User: A tryptophan lies among the helices of this site on a carboxymuconolactone decarboxylase family protein from Enterobacterales. I want to follow a minibinder against it, change by change.

The target is: MKKNGIIALMVMAFACCAAAKEDITARTYEDATFSNQRLSSDETGYLALPGEWAHQYGSGGSKVMHLDKTLAELIRLRVGQLDNCNYCVILHTKEALKLNIPQSKVFSLSTWQQSGLFDAREKAALLFAESVSQVDQHRIQPAFDGLKAAGFTAAETEELTNTVILMNIWSREFMVQGKTSAPPVE

The starting binder is: DGARIVLRILGYDSDENYELLKEAMEETGQTPLDVLMWYTEVLPDSDVSFKEAMDKFVEFFKVER

Here is the predicted structure of the unmutated complex.
């Protein structure tokens, strides 16, 4: 009986499978629970202080940013990858796709050096972001010079610097707080 | 109180906004730090009211069925 329904369901399954290839971005949060599990907000007022900096500067404030917002989001995503921040990667992948960054670019970001999908400004910014995030004292001067050669202004360079530093602060605060996919033990 | 701290940083510390923030956190399972980071780094348009910002936060983090 249920075996007879299998034959009919097999034909229907082809249509269901086609409907199942929906947007990966829309589903990244379906299997994740984000929570702070270590220090309560009442005990950790100083963890919020970088938000004052970000509020005066960040891409979501009323501030005028010279740095391209799409590039800033690529940089945030790359820093999240470098810092092994699962929450950061899920969140900023979703935002990058909402900003209409092509999926091929998002998927290629971890290998950007070999990719033809990133232009000279993007590669200069990525090299800078990696140099700062990895505290690479040998590469910081060439990376900074590379920004100038790619046409970054002083304002854009300061904004990029702040973007990279703030993202590294957020990822580390989330690491300390244990922000990730919920443990299965619940 | 982390929610009050976030509201103070953002310039929205009022009882009405406190309830909006608490509702948004409860609906999404997110914390005050998540709201702060999202508001300052992700929110695309800062000219919206705090109520509208919380509606956008919920939309961004709410699991779709």
């Amino acid at each position: 009986m249920k075996k007879n329904g299998i034959i009919a369901l097999m034909v229907m399954a082809f249509a269901c499978c086609a409907a199942a290839k929906e947007d990966i971005t829309a589903r990244t949060y379906e299997d994740a629970t984000f929570s702070n599990q270590r220090l309560s907000s009442d005990e950790t007022g100083y963890l919020a202080l970088p938000g004052e900096w970000a509020h005066q500067y960040g891409s979501g404030g009323s501030k005028v940013m010279h740095l391209d917002k799409t590039l800033a989001e690529l940089i945030r995503l790359r820093v999240g990858q470098l810092d092994n921040c699962n929450y950061c990667v899920i969140l900023h992948t979703k935002e990058a796709l909402k900003l209409n960054i092509p999926q091929s670019k998002v998927f290629s970001l971890s290998t950007w050096q070999q990719s033809g999908l990133f232009d000279a400004r993007e590669k200069a910014a990525l090299l800078f972001a990696e140099s700062v995030s990895q505290v690479d004292q040998h590469r910081i001067q060439p990376a900074f010079d590379g920004l100038k050669a790619a046409g970054f202004t002083a304002a854009e360079t300061e904004e990029l610097t702040n973007t990279v530093i703030l993202m590294n602060i957020w990822s580390r605060e989330f690491m300390v707080q244990g922000k990730t996919s919920a443990p299965p033990v619940e | 109180d982390g929610a009050r701290i976030v509201l103070r940083i953002l310039g929205y510390d009022s009882d009405e906004n406190y309830e909006l923030l608490k509702e948004a956190m409860e609906e999404t399972g997110q914390t005050p730090l998540d709201v702060l980071m999202w508001y300052t780094e992700v929110l695309p348009d800062s000219d919206v009211s705090f109520k509208e910002a919380m509606d956008k936060f919920v939309e961004f983090f709410k699991v779709e069925r």

Expert: That tryptophan is the target's W170. Every structure and binding verdict here comes from computation, not experiment. Each round is compared with the working design, the best so far.

User: The first round makes M37L and L43F. The binder's M37, in helix 3, rests against the target's Y87, L91, W170 and F174, while its loop residue L43 grazes target G60. Is this bad news for binding?

Expert: Yes, predicted binding suffers badly, and both changes are dropped. No reliable bound arrangement emerges. Branched leucine may fit that aromatic pocket less well than flexible methionine, but L43F could also be responsible.

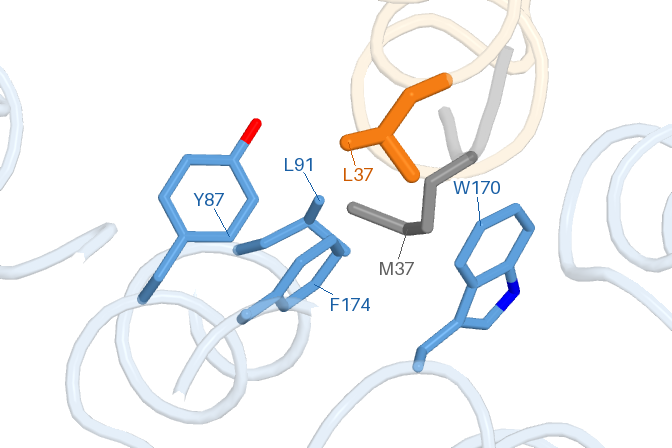
M37L is shown by the target's Y87, L91, W170 and F174, with the old side chain gray, the new one orange and target residues blue. Here and below, any dashes link polar atoms that lie close in one sampled model; the discussion ignores those that don't recur across predictions.

User: The binder's L36, also in helix 3, lies on the target's A48 and G51. Is binding impaired by L36I?

Expert: Not at all; it's predicted to improve, so L36I joins the working design. Isoleucine keeps both contacts and reaches target W170. Branching closer to the backbone probably suits this shallow surface.

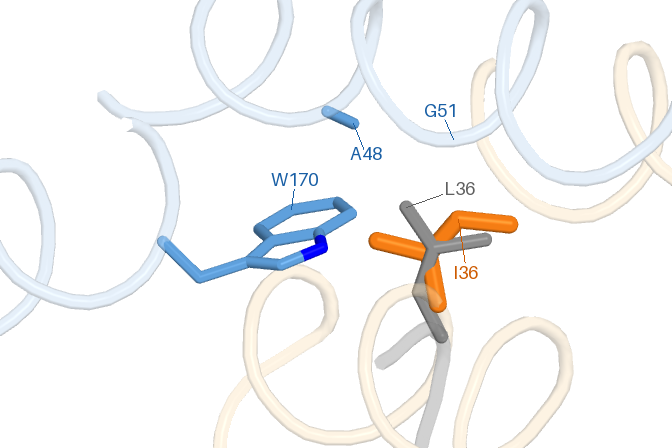
L36I is shown with the target's A48, G51 and W170.

User: In helix 1, the binder's I9 touches target A48, L49 and E52, and L10 touches H55. Its terminal R65 sits near the target's like-charged R27. Would I9M, L10I and R65A make the binder better?

Expert: Probably not; it looks far worse, with no dependable pose, so none is kept. Reshaping helix 1's hydrophobic face may be the cost, though the changes can't be separated.

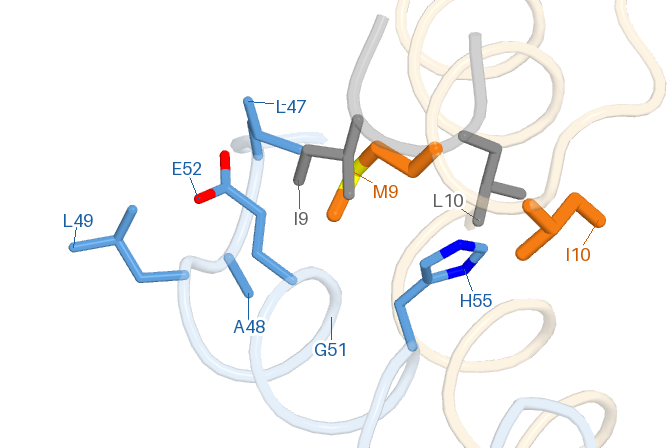
I9M and L10I are shown near the target's A48, L49, E52 and H55.

User: Next come M37Y, P44N and E64W. The binder's M37 occupies the aromatic pocket, loop residue P44 has a backbone hydrogen bond to target K69, and E64, in the tail, brushes D31. Bad news?

Expert: No, good news: predicted binding rises, and all three are carried forward. Y37 keeps methionine's contacts, adds the target's M167 and H92, and hydrogen-bonds to that histidine. N44 bonds to target E95 and touches L99, while W64 covers target A32, F34, I90 and K94. Fuller packing plausibly helps, but no single change can claim the gain.

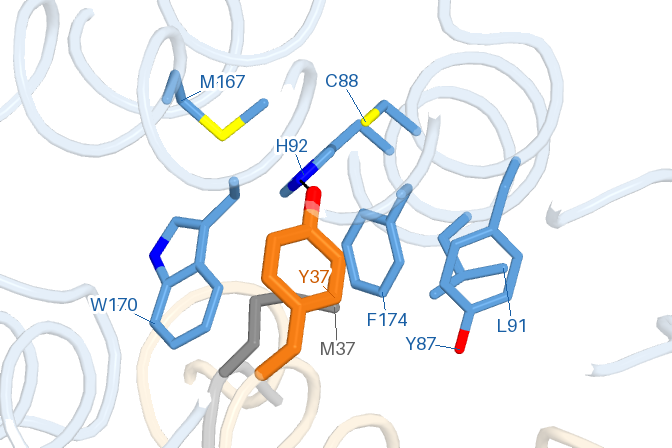
M37Y is shown among the target's Y87, L91, H92, M167, W170 and F174.

User: The binder's E41 forms a salt bridge with target R76 and a hydrogen bond with W170. Its V42 meets L91 and E95, and F60, in helix 4, meets L91 and K94. Do E41Q, V42W and F60E impair binding?

Expert: Yes, it's predicted to weaken, and they are discarded. The pose shifts. Q41 hydrogen-bonds to target R76 and H92, W42 adds H92, and E60 pairs with K94 and K98. These gains may not repay the lost R76 salt bridge and phenylalanine packing.

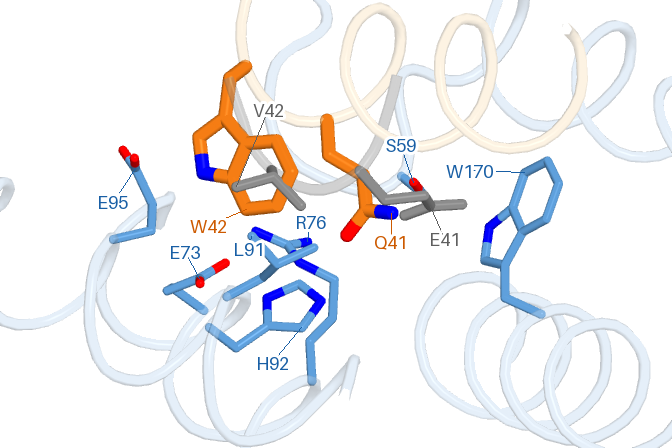
E41Q and V42W are shown with the target's R76, L91, H92, E95 and W170.

User: The binder's loop residue Q30 hydrogen-bonds to target K179 and the backbone of F34. Would Q30H be an improvement?

Expert: Probably not; it looks about the same, so Q30 stays. Histidine leans on the target's F34 and Y87 and bonds to the latter, apparently an even trade.

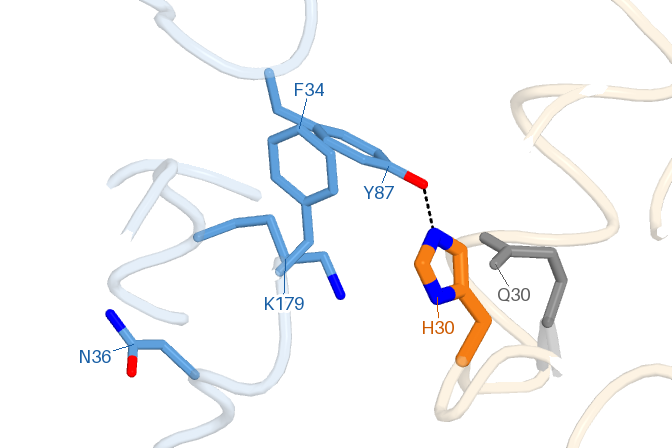
Q30H is shown near the target's F34, Y87 and K179.

User: The binder's T40 sits on target A54 and H55, with backbone bonds to S59 and G60. E41 holds R76, and W64 covers the patch around I90. Do T40N, E41T and W64E spell trouble?

Expert: Yes, predicted binding suffers, and none is kept. In a shifted pose, N40 bonds to the backbone of target G51 but leaves H55. T41 touches R76 without a salt bridge, and E64 finds no lasting partner. Any of these losses could matter.

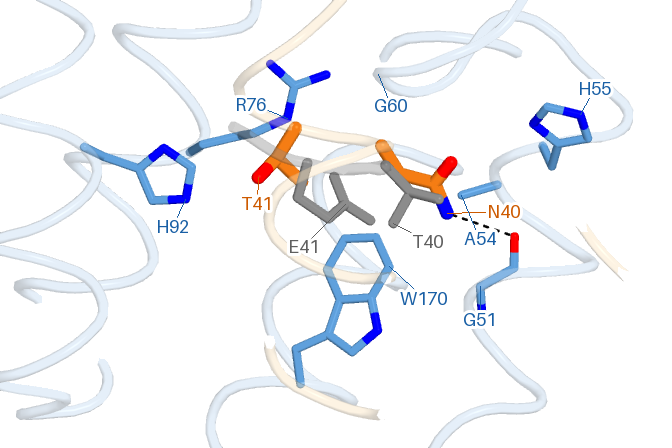
E41T and T40N are shown with the target's G51, A54, H55, R76 and W170.

User: The binder's L43 makes backbone hydrogen bonds with target S59 and G60. Does L43E harm binding?

Expert: No, it's predicted to hold about level, and L43 stays. Glutamate forms a salt bridge with target K98, perhaps just offsetting the backbone bonds it loses.

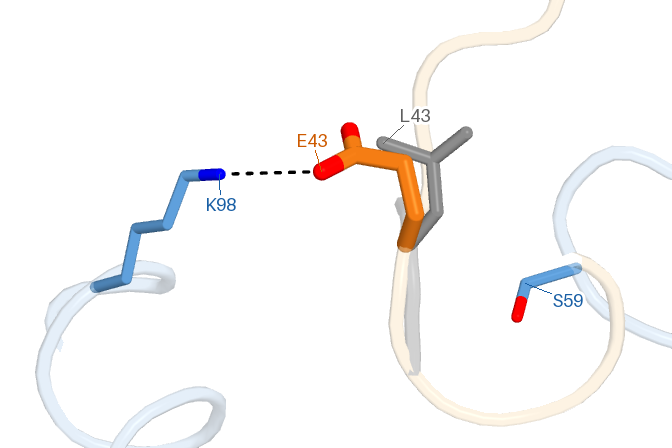
L43E is shown with the target's S59 and K98.

User: The binder's L10 and T40 both press on target H55, and T40 also on A54. Would L10A and T40A help?

Expert: Probably not; the prediction is far worse, so both are dropped. A10 hardly reaches the histidine, and A40 keeps only a backbone bond to target G60. Shortening both side chains likely leaves H55 uncovered.

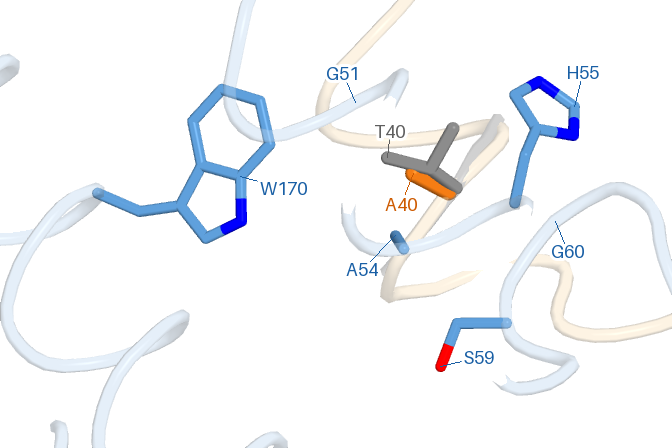
T40A is shown near the target's A54, H55, S59 and G60.

User: The binder's I36 nestles against target G51 and W170. Is I36F bad news?

Expert: Yes, modelled binding falls sharply, and isoleucine remains. Phenylalanine lies on target A48 and G51 but misses W170, as leucine did. Its ring is probably also too bulky where the helices approach closely.

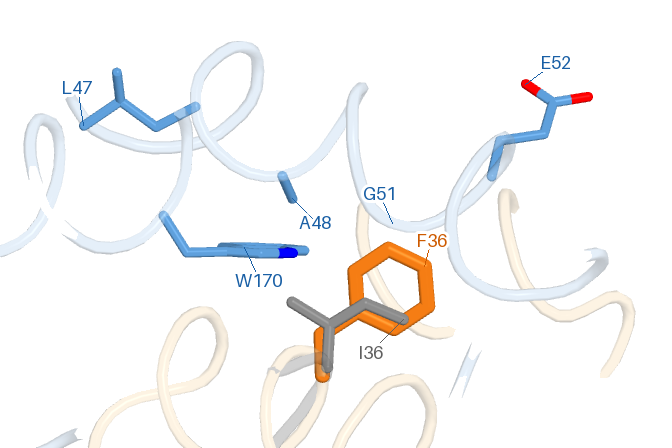
I36F is shown with the target's A48, G51 and W170.

User: The binder's Y37 fills the pocket beside target W170 and bonds to H92. Is binding impaired by Y37D?

Expert: Yes, severely in the prediction, which gives no credible pose. Y37 stays. Aspartate is short and charged, so it would presumably leave the hydrophobic pocket unfilled and be costly to bury.

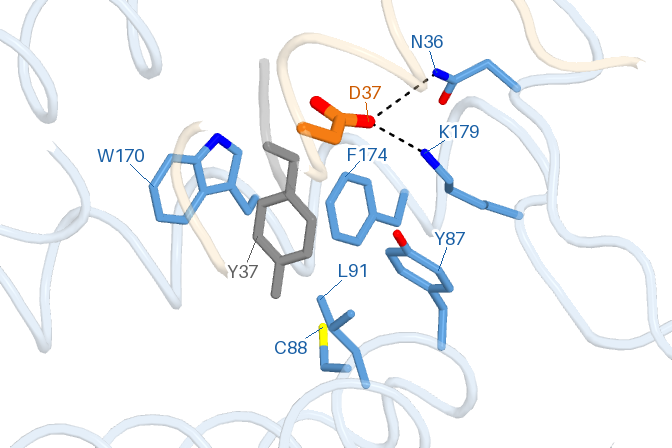
Y37D is shown near the target's Y87, L91, W170 and F174.

User: The binder's R65 now forms a salt bridge with target D31. Would R65Q make it better?

Expert: Probably not; it looks unchanged and isn't adopted. Glutamine makes no stable contact, which suggests that this salt bridge at the chain's end contributes little.

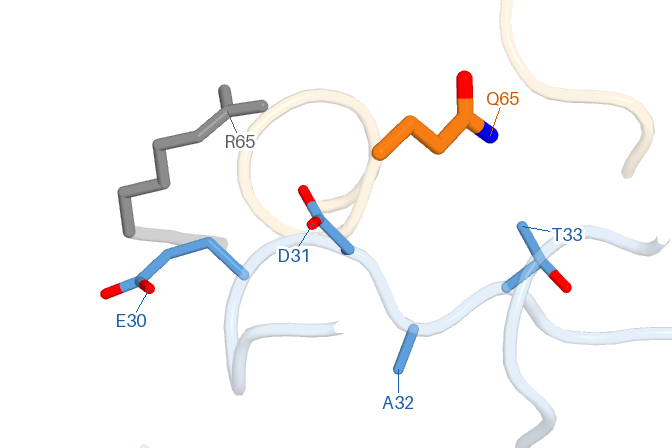
R65Q is shown near the target's D31, with the old binder laid onto the new pose.

User: The binder's Y39, in helix 3, only skims target G60. Is Y39Q a setback?

Expert: Yes, predicted binding drops, so tyrosine stays. Glutamine skims the same glycine, and the contacts don't explain the loss. Tyrosine might support the binder's own fold.

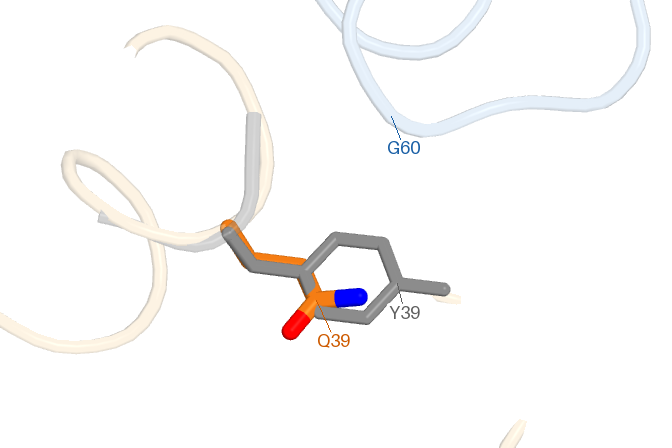
Y39Q is shown beside the target's G60.

User: The binder's L33, early in helix 3, contacts target L47, W170 and F174. Does L33V weaken binding?

Expert: No, it's predicted to be preserved, though L33 is retained. Valine gives up the aromatic rings and settles on target T44, L47 and A48, seemingly a comparable place for a hydrophobic side chain.

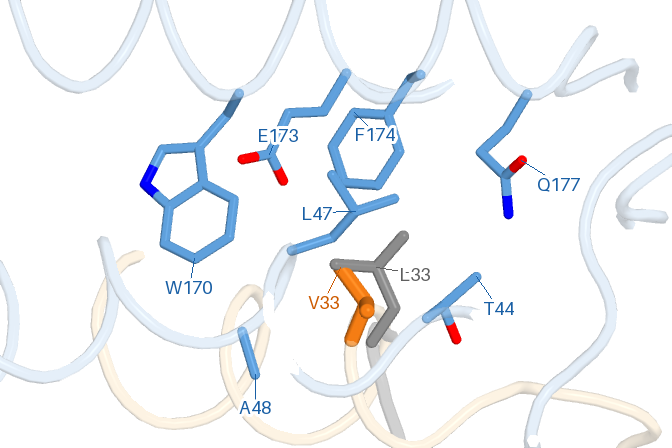
L33V is shown with the target's T44, L47, A48, W170 and F174.

User: The binder's T40 rests on target A54 and H55, N44 engages E95 and L99, and W64 lies over F34 and I90. Would T40N, N44P and W64E improve things?

Expert: Probably not; it looks worse, and the working design stands. N40 keeps its packing this time, but P44 only brushes target K69 and E95, and E64 has no steady partner. Undoing two earlier changes may be the cost, although T40N clouds that inference.

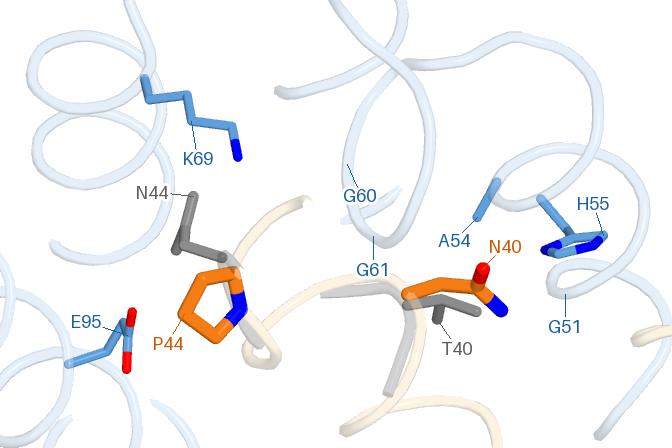
T40N and N44P are shown with the target's A54, H55, K69 and E95.

User: The binder's G2, starting helix 1, scarcely meets target L47, and R65 pairs with D31. Are G2V and R65W bad news?

Expert: No, predicted binding rises, and both enter the working design. V2 fits against the target's S41, D42, T44 and G45, and W65 against Y29 and I90. Each probably buries more surface, and R65Q suggested the salt bridge was expendable, but their shares are unknown.

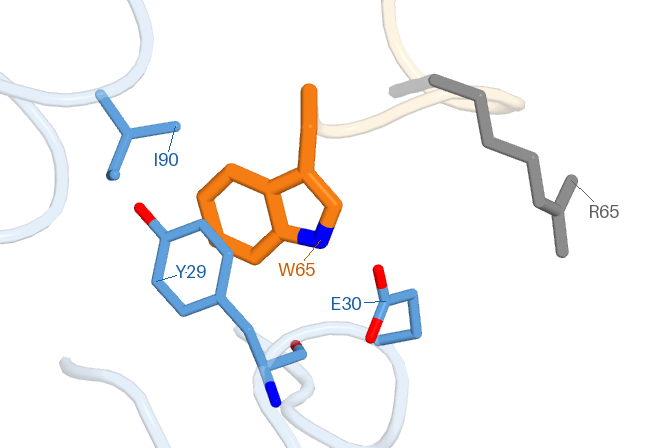
R65W is shown with the target's Y29 and I90, with the old binder laid onto the new pose.

User: The binder's E41 still pairs with target R76 and hydrogen-bonds to W170. Is binding impaired by E41A?

Expert: Yes, it's predicted to weaken, so E41 stays. Alanine touches W170 but makes neither polar link. Made alone, this change suggests the carboxylate matters, consistent with the rounds containing E41Q and E41T.

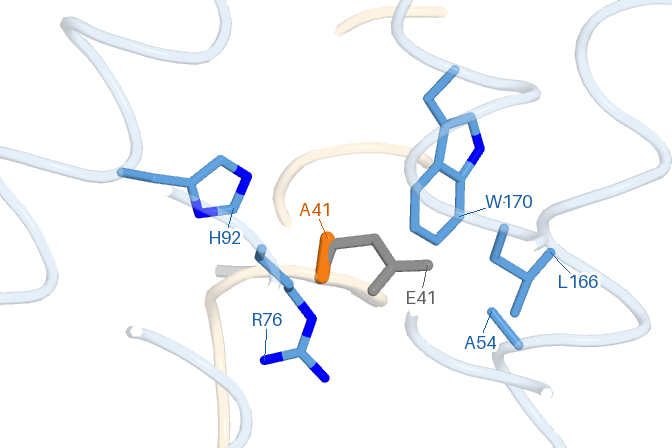
E41A is shown near the target's R76 and W170.

User: Which design comes out best, and what does this target want?

Expert: The best carries G2V, L36I, M37Y, P44N, E64W and R65W. It is predicted to bind far better than the start, with a confidently modelled interface.

Its sequence is: DVARIVLRILGYDSDENYELLKEAMEETGQTPLDVIYWYTEVLNDSDVSFKEAMDKFVEFFKVWW

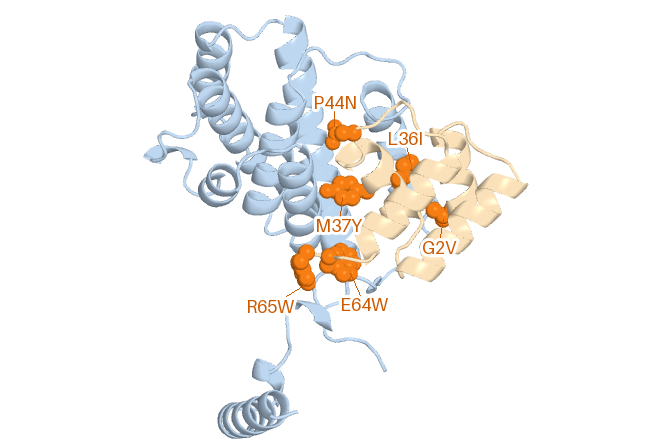
The final complex is shown with the target pale blue, the binder pale orange and the changed side chains as orange spheres.

The predictions favor a binder whose helix 3 gathers around target W170: isoleucine at 36, a large, mostly nonpolar side chain such as tyrosine at 37, and glutamate at 41 to pair with target R76. They also favor keeping binder Y39, and L10 and T40 over target H55. V2, N44, W64 and W65 extend the interface, though each arrived with other changes. Binder positions 30, 33 and 43 tolerate some variation.

The predictions argue against aspartate at 37, a bulky ring at 36, losing the charge at 41 and trimming both side chains that cover the target's H55.